Mutating a minibinder against a Death-on-curing family protein

The starting design is a 79-residue minibinder that lays its β-sheet against a Death-on-curing family protein from Gammaproteobacteria.

Target sequence: MDMRKIKMLTIEEVIKIHDDILNNSGGLAGLSLYKSLEAALNRAENYSFYEEVNDLFEIASIYCIAIAQGHLFNDGNKRTAFSVMYNFLEINGYELEAKSKIIVDVMLKVAEKKLTKKELSKWIKENVLTKIIRKQIIQ

Starting design: GLKINARQVSDDTLLIKMFVNKKQFPPGLSNEEILEAVVERVRAKFPDYDAESSAAPDPDNDNVLWVPIRLKRRGAASQ

Predicted complex (target, then binder):
Amino acid sequence: MDMRKIKMLTIEEVIKIHDDILNNSGGLAGLSLYKSLEAALNRAENYSFYEEVNDLFEIASIYCIAIAQGHLFNDGNKRTAFSVMYNFLEINGYELEAKSKIIVDVMLKVAEKKLTKKELSKWIKENVLTKIIRKQIIQ
Amino acid sequence: GLKINARQVSDDTLLIKMFVNKKQFPPGLSNEEILEAVVERVRAKFPDYDAESSAAPDPDNDNVLWVPIRLKRRGAASQ
């Protein structure tokens, strides 16, 4: 049996997620430092290489923490961190669902270093839905 | 305009995640009034669904609301 590979986001995909968010909701788009974003993504990839597939929620947490805490973009780091985490989970078969106030409170705690990777991973695991529908395109 | 990107998670449930720019709405509306306008637009696009939604202000940008929306098909039992 071929081991299931975790699908990773590329640096270009992460930048596009950021730019789309800022263009649609406001703020100053743009990357603060490309090398810092590249280093953050490499850490996530290295984690998946050395860990089991079951670590999907920890990888999602690595993405979220790196972007929310790292000042990687000029603006919208919390929105981008959440959306990158959301899109990473989505391409791997999970949909994150929570109320807006809960999401914002979690993201504040992440940005303020009041939530560890393990705590965030647990919260994600408790709040995802497994996608069981083969079709999903509504615009 | 308002971009609505819905994801189907079951036969009867759709999820929408969006960030709303309050400046796209008339000045002086409350966050609740903006949420109601957004939900009205979503209901028009998905007329067979009931919407459950919430709004919270972005902690860094006063013009931004976080607006997750859950749509449940009317009359459906959970599956």
């Amino acid at each position: 049996m071929d081991m299931r590979k975790i699908k990773m986001l590329t640096i270009e995909e992460v930048i596009k997620i950021h730019d789309d968010i800022l263009n649609n909701s406001g703020g100053l788009a743009g990357l603060s430092l490309y090398k810092s974003l590249e280093a953050a993504l490499n850490r996530a990839e290295n984690y998946s290489f050395y860990e089991e597939v079951n670590d999907l929620f920890e990888i999602a947490s690595i993405y979220c923490i790196a972007i929310a805490q790292g000042h990687l973009f000029n603006d919208g780091n919390k929105r981008t961190a959440f959306s990158v985490m959301y899109n990473f989970l989505e391409i791997n078969g999970y949909e994150l669902e929570a109320k807006s106030k809960i999401i914002v409170d979690v993201m504040l705690k992440v940005a303020e270093k009041k939530l560890t990777k393990k705590e965030l991973s647990k919260w994600i695991k408790e709040n995802v839905l497994t996608k069981i529908i083969r079709k999903q395109i509504i615009q | 305009g308002l971009k609505i990107n819905a994801r189907q998670v079951s036969d009867d449930t759709l999820l929408i995640k969006m960030f709303v720019n309050k400046k796209q709405f008339p000045p002086g509306l409350s966050n609740e009034e903006i949420l109601e306008a957004v939900v009205e637009r979503v209901r028009a696009k998905f007329p067979d669904y009931d919407a459950e939604s919430s709004a919270a202000p972005d902690p860094d940008n006063d013009n931004v609301l976080w607006v997750p929306i859950r749509l449940k098909r009317r009359g459906a039992a959970s599956q």

On binder strand 4, W66 nestles among target helix residues K78, R79, F82, I103, V104 and M107. Strand 3 hydrogen-bonds to target S100, and in the following loop D58 and D60 form salt bridges with target R79 and K78. Strand 2 runs past target E97, Y86 and I21, while strand 1 reaches target E90, E95 and L129. All structures are computed, and all outcomes come from scoring their modelled interfaces, not from measurement.

1. What does N5→E do on binder strand 1? Prediction: The mutant scores below the starting design. N5 has no steady target contact, yet with glutamate there the binder cannot be placed reliably. The contacts do not explain why.

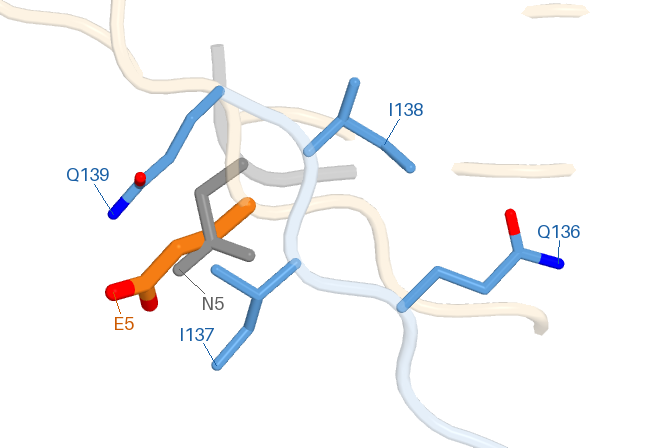
N5→E and target Q136, I137, I138 and Q139, with the old side chain gray, the new one orange and target residues blue. Each close-up shows one of several predicted models, with close polar atoms joined by dashes; only those that persist from model to model count as bonds in the text.

2. How does A55→Y on binder strand 3 fare? Prediction: It ranks worse. Tyrosine keeps alanine's backbone hydrogen bond to target S100, but its ring finds no partner, and binder P59 loses touch with target L108. The added bulk may disturb the neighbouring loop's fit.

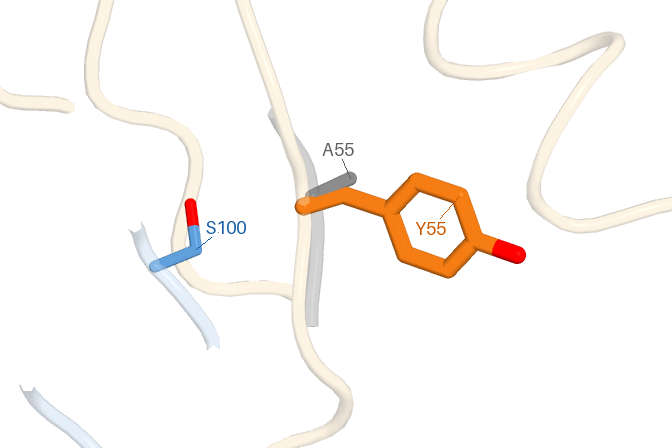
A55→Y beside target S100.

3. What follows from S10→N on binder strand 1? Prediction: The modelled interface improves. Serine has no consistent partner, whereas asparagine rests against target I132, probably thanks to its longer reach. This mutant becomes the working design, the base for further mutations and comparisons.

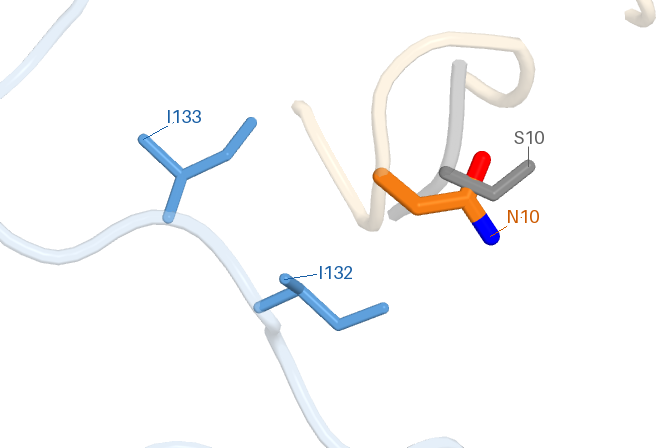
S10→N with target I132 and I133.

4. How does D11→E/A55→V, changing a binder loop and strand 3, compare? Prediction: It scores below the working design. E11 only grazes target I132, where D11 has no steady contact, and V55 retains the backbone bond to target S100. Binder N21 gains a hydrogen bond to the target S25 backbone and binder S54 meets target K99, but binder K17 leaves target F82. This mutant alone cannot separate the two mutations' effects.

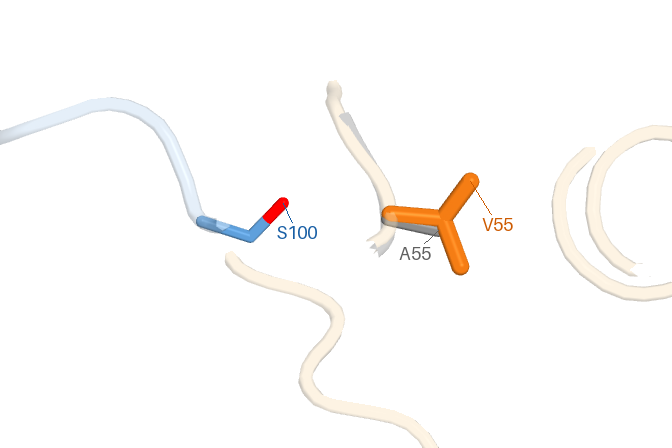
The A55→V mutation of the pair, with target S100.

5. And A55→V alone? Prediction: The modelled interface deteriorates. The backbone bond to target S100 fades to a glancing contact, and binder N10 parts from target I132, although binder N21 again bonds to target S25. Valine is thus unfavourable even without D11→E.

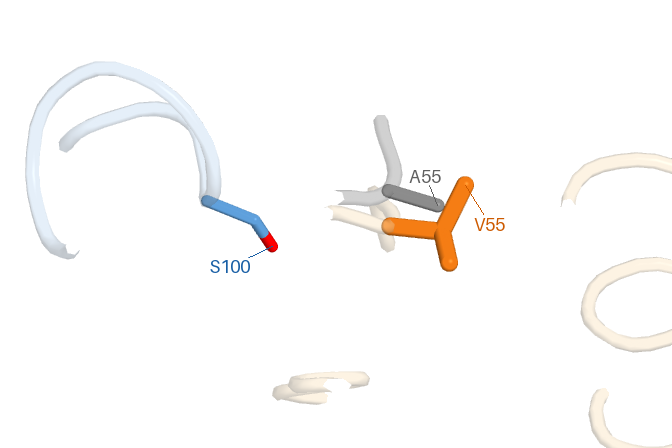
A55→V next to target S100.

6. What about a small polar side chain, A55→S? Prediction: This ranks worse than the working design. S55 merely brushes target S100, which gains backbone bonds from binder S54 and W66 instead, and binder L15 reaches target Y86. Meanwhile binder V9 loses target L129 and its backbone pairing with I132, and binder N10 loses I132 too. With tyrosine, valine and serine all trailing alanine, size alone seems not to be the explanation.

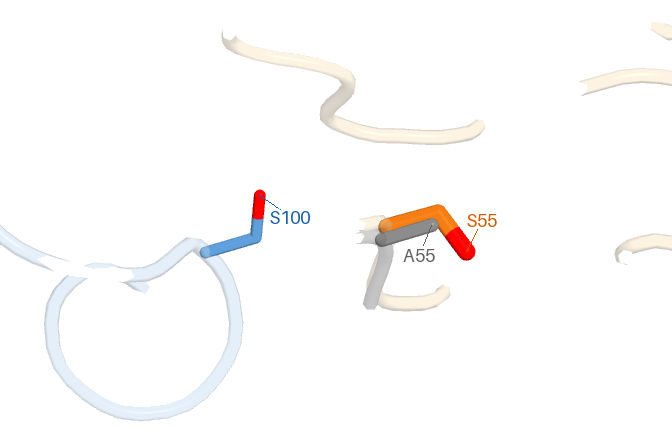
A55→S shown with target S100.

7. What is the effect of R7→I on binder strand 1? Prediction: The mutant scores below the working design. Arginine forms a salt bridge with target E90, while the shorter, uncharged isoleucine leans on target E95. That contact apparently does not make up for the charge pair.

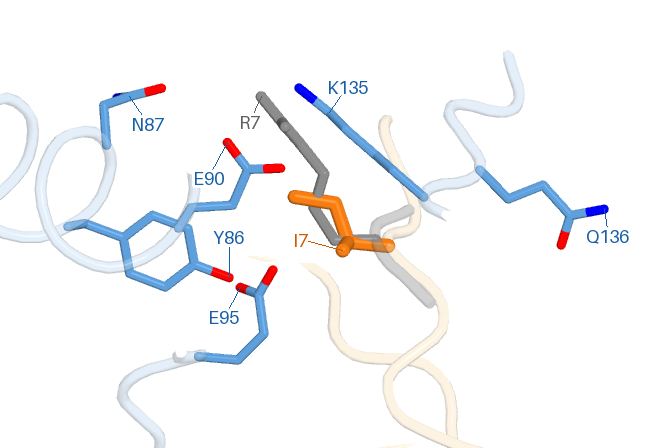
R7→I with target Y86, N87, E90, E95, K135 and Q136.

8. Where does N10→Y/R70→K, on binder strands 1 and 4, rank? Prediction: It ranks better, and both mutations enter the working design. Y10 covers target L129 as well as the I132 that asparagine reaches. K70 only skims target E97, giving up arginine's salt bridge. An aromatic ring against hydrophobic side chains is a plausible source of the gain, but neither mutation is tested alone.

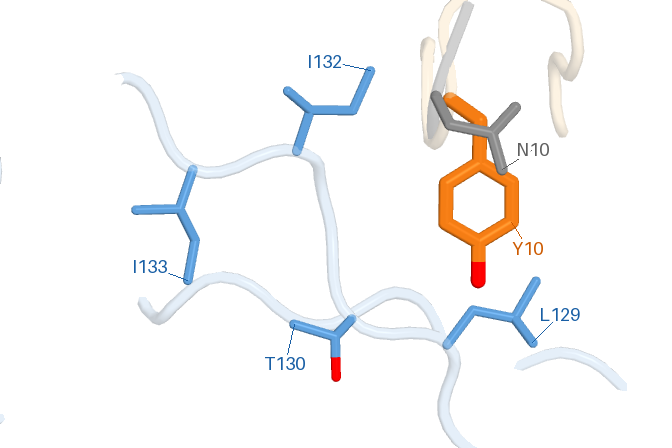
N10→Y with target L129, T130, I132 and I133.

9. What happens with Y10→G in the binder? Prediction: The modelled interface deteriorates. Tyrosine's packing against target L129 and I132 gives way to faint contact with K131 and I133, and binder V9 loses its backbone bond to target I132. Glycine removes the side chain and adds flexibility, which may loosen the strand.

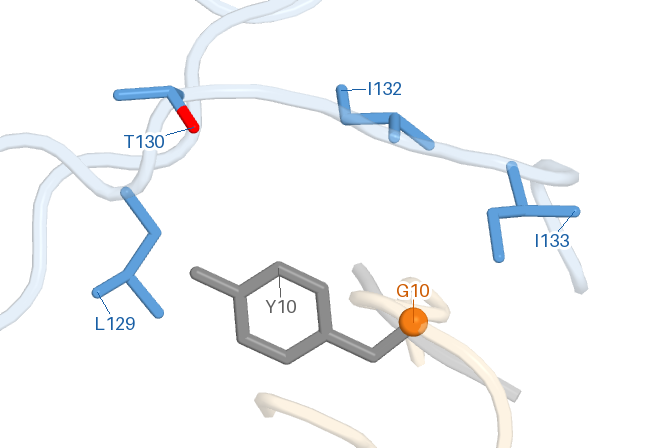
Y10→G beside target L129, T130, I132 and I133.

10. How does Q8→E on binder strand 1 score? Prediction: Below the working design. Both side chains make only marginal contact with target K131, so the new charge earns no salt bridge. Elsewhere, the bridge from binder E52 to target K99 disappears, a loss the local contacts do not explain.

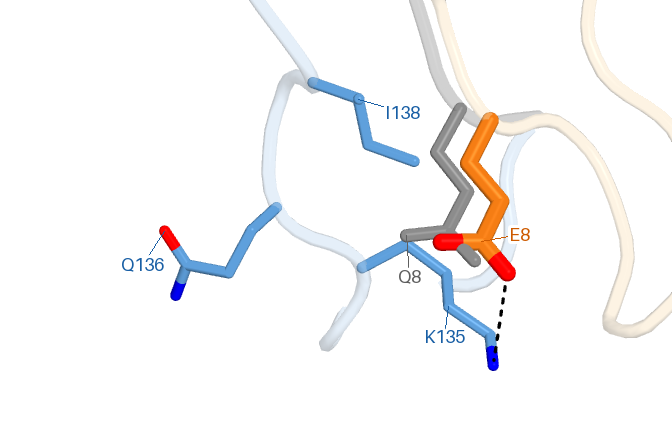
Q8→E with target K135, Q136 and I138.

11. What comes of F19→Q/N21→P on binder strand 2? Prediction: The mutant ranks far worse. In the working design, F19 lies against target I21 and R79, and N21 against target S25; the mutant has no dependable docked position. Losing the ring could matter, as could proline's poor fit in a strand, and this pair cannot tell them apart.

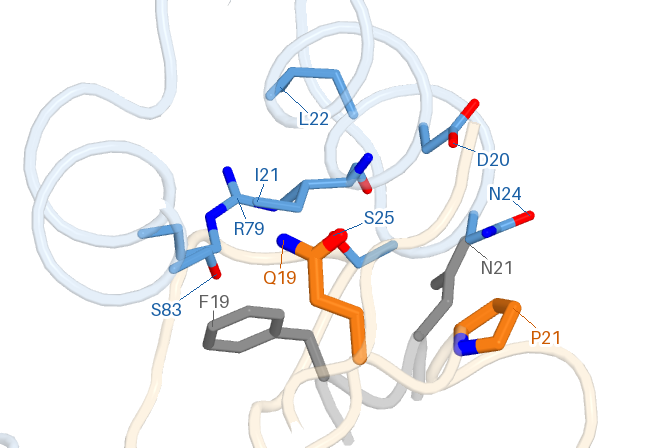
F19→Q/N21→P laid onto the working design's pose, with target D20, I21, L22, N24, S25, R79 and S83.

12. What does A56→I do on binder strand 3? Prediction: It scores far below the working design. Alanine sits against target S100 and hydrogen-bonds to it through the backbone. With isoleucine the binder's placement becomes uncertain, suggesting too little room for a large branched side chain.

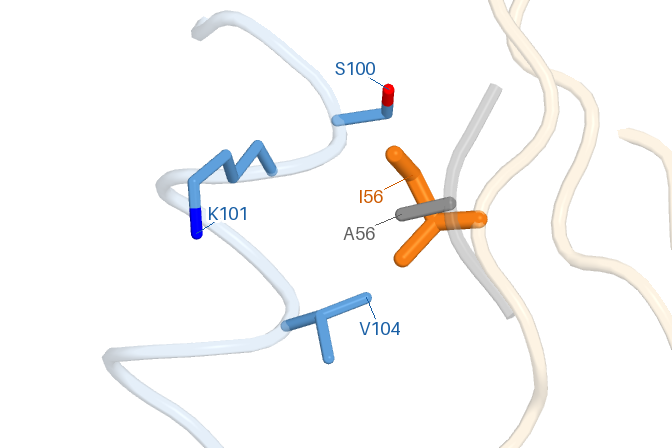
A56→I with target S100, K101 and V104.

13. How about the smaller step, A56→V? Prediction: The modelled interface deteriorates sharply. Valine touches target S100, K101 and V104 but forfeits the backbone bond to S100. Binder V9 and K17 also lose hydrogen bonds to target I132 and S83, and binder E52 its bridge to target K99. Like isoleucine, valine branches close to the backbone and may prop the strand away from the target.

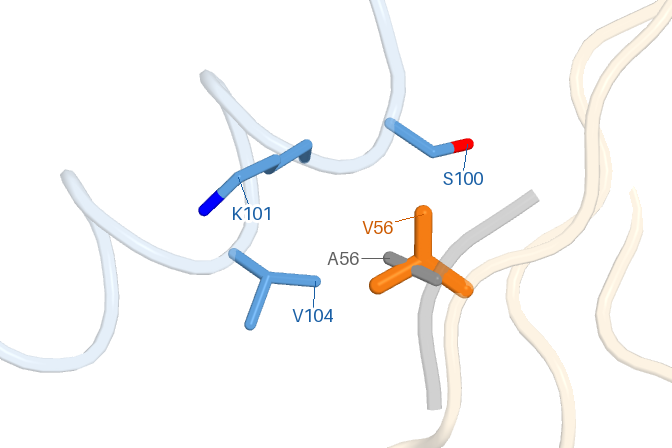
A56→V beside target S100, K101 and V104.

14. How does R7→L on binder strand 1 fare? Prediction: It ranks worse. Arginine bridges to target E90, hydrogen-bonds to N87 and lies along E95, whereas leucine has no lasting partner. The binder shifts, with its M18, S54 and A56 gaining contacts to target Y86, S100 and K101, while its V9 loses target E95, L129 and I132. Both hydrophobic replacements suggest that this site prefers arginine's length and charge.

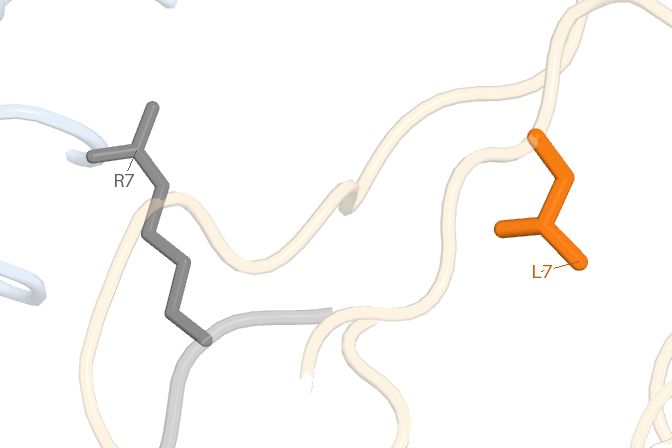
R7→L with the old binder laid onto the new pose and no target residue near enough to draw.

15. What is the result of F19→D on binder strand 2? Prediction: The mutant scores far below the working design. No reliable arrangement of the complex emerges. Although target R79 offers an opposite charge, aspartate presumably cannot replace the ring's nonpolar surface against it and target I21.

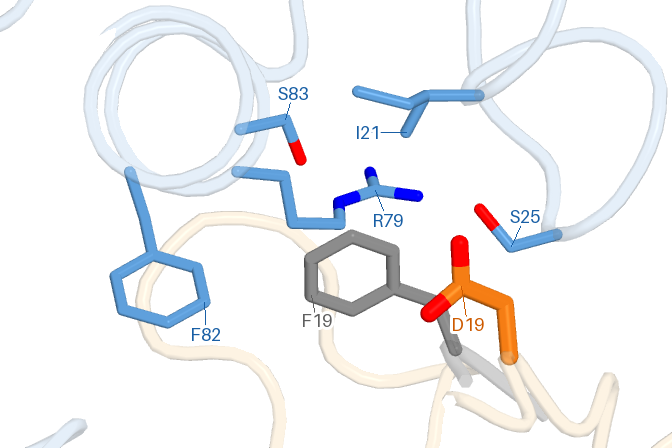
F19→D laid onto the working design's pose, with target I21, S25, R79, F82 and S83.

16. Where does S54→E on binder strand 3 rank? Prediction: Worse than the working design. Serine hydrogen-bonds to both the backbone and side chain of target S100; glutamate bonds to S100 through its own backbone and rests on target K99. Binder A55 loses its bond to S100, binder R7 leaves target E95, and binder V9 trades its backbone bond to target I132 for simple packing. New contact between binder A56 and target V104, and a bridge from binder K70 to target E97, apparently do not compensate.

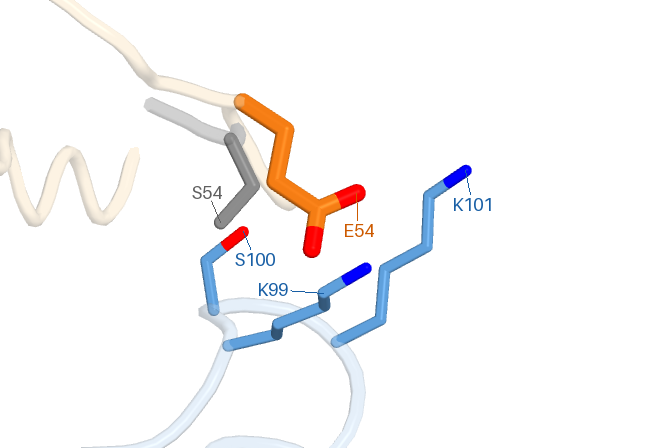
S54→E with target K99, S100 and K101.

17. What happens with K17→F on binder strand 2? Prediction: The mutant scores above the working design and replaces it. Lysine lies against target F82 and Y86 and hydrogen-bonds to S83. Phenylalanine keeps F82 and reaches target I103, giving up the other contacts. A ring probably suits this hydrophobic patch better than a charged side chain does.

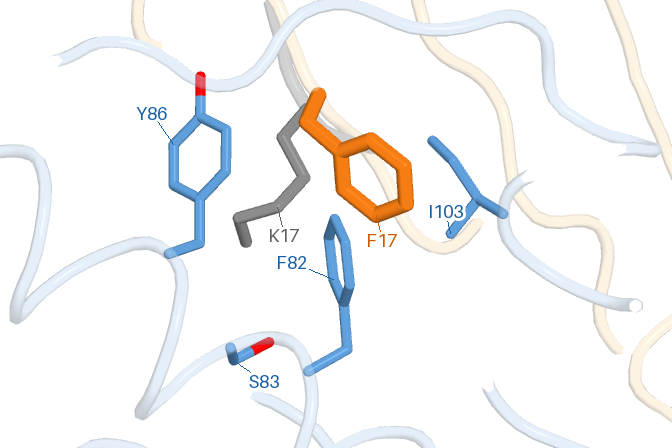
K17→F with target F82, S83, Y86 and I103.

The best design overall carries S10→Y/K17→F/R70→K relative to the start. It ranks far better than the starting design, and its interface is predicted with confidence.

Final design: GLKINARQVYDDTLLIFMFVNKKQFPPGLSNEEILEAVVERVRAKFPDYDAESSAAPDPDNDNVLWVPIKLKRRGAASQ

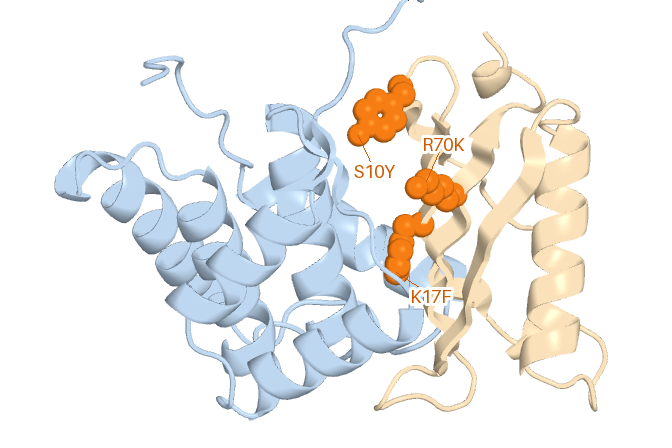
The whole final complex, with the target pale blue, the binder pale orange and side chains that differ from the start as orange spheres.

For this target, the predictions favour aromatic binder side chains on the hydrophobic patches: Y10 against target L129 and I132, F17 against F82 and I103, and F19 against I21 and R79. They also favour arginine at binder position 7, facing target E90 and N87, and the small binder residues S54, A55 and A56, which hydrogen-bond to target S100. Binder V9's backbone pairing with target I132 looks worth preserving, since several lower-ranked mutants lose it. Binder W66, P59 and the acidic D58 and D60 also carry the modelled interface, though no mutant tests them.

The predictions disfavour branched side chains at binder position 56 and aspartate at 19 most strongly, along with the F19→Q/N21→P pair. They also argue against replacing A55, against aliphatic residues at 7, glycine at 10, and glutamate at 5, 8 or 54.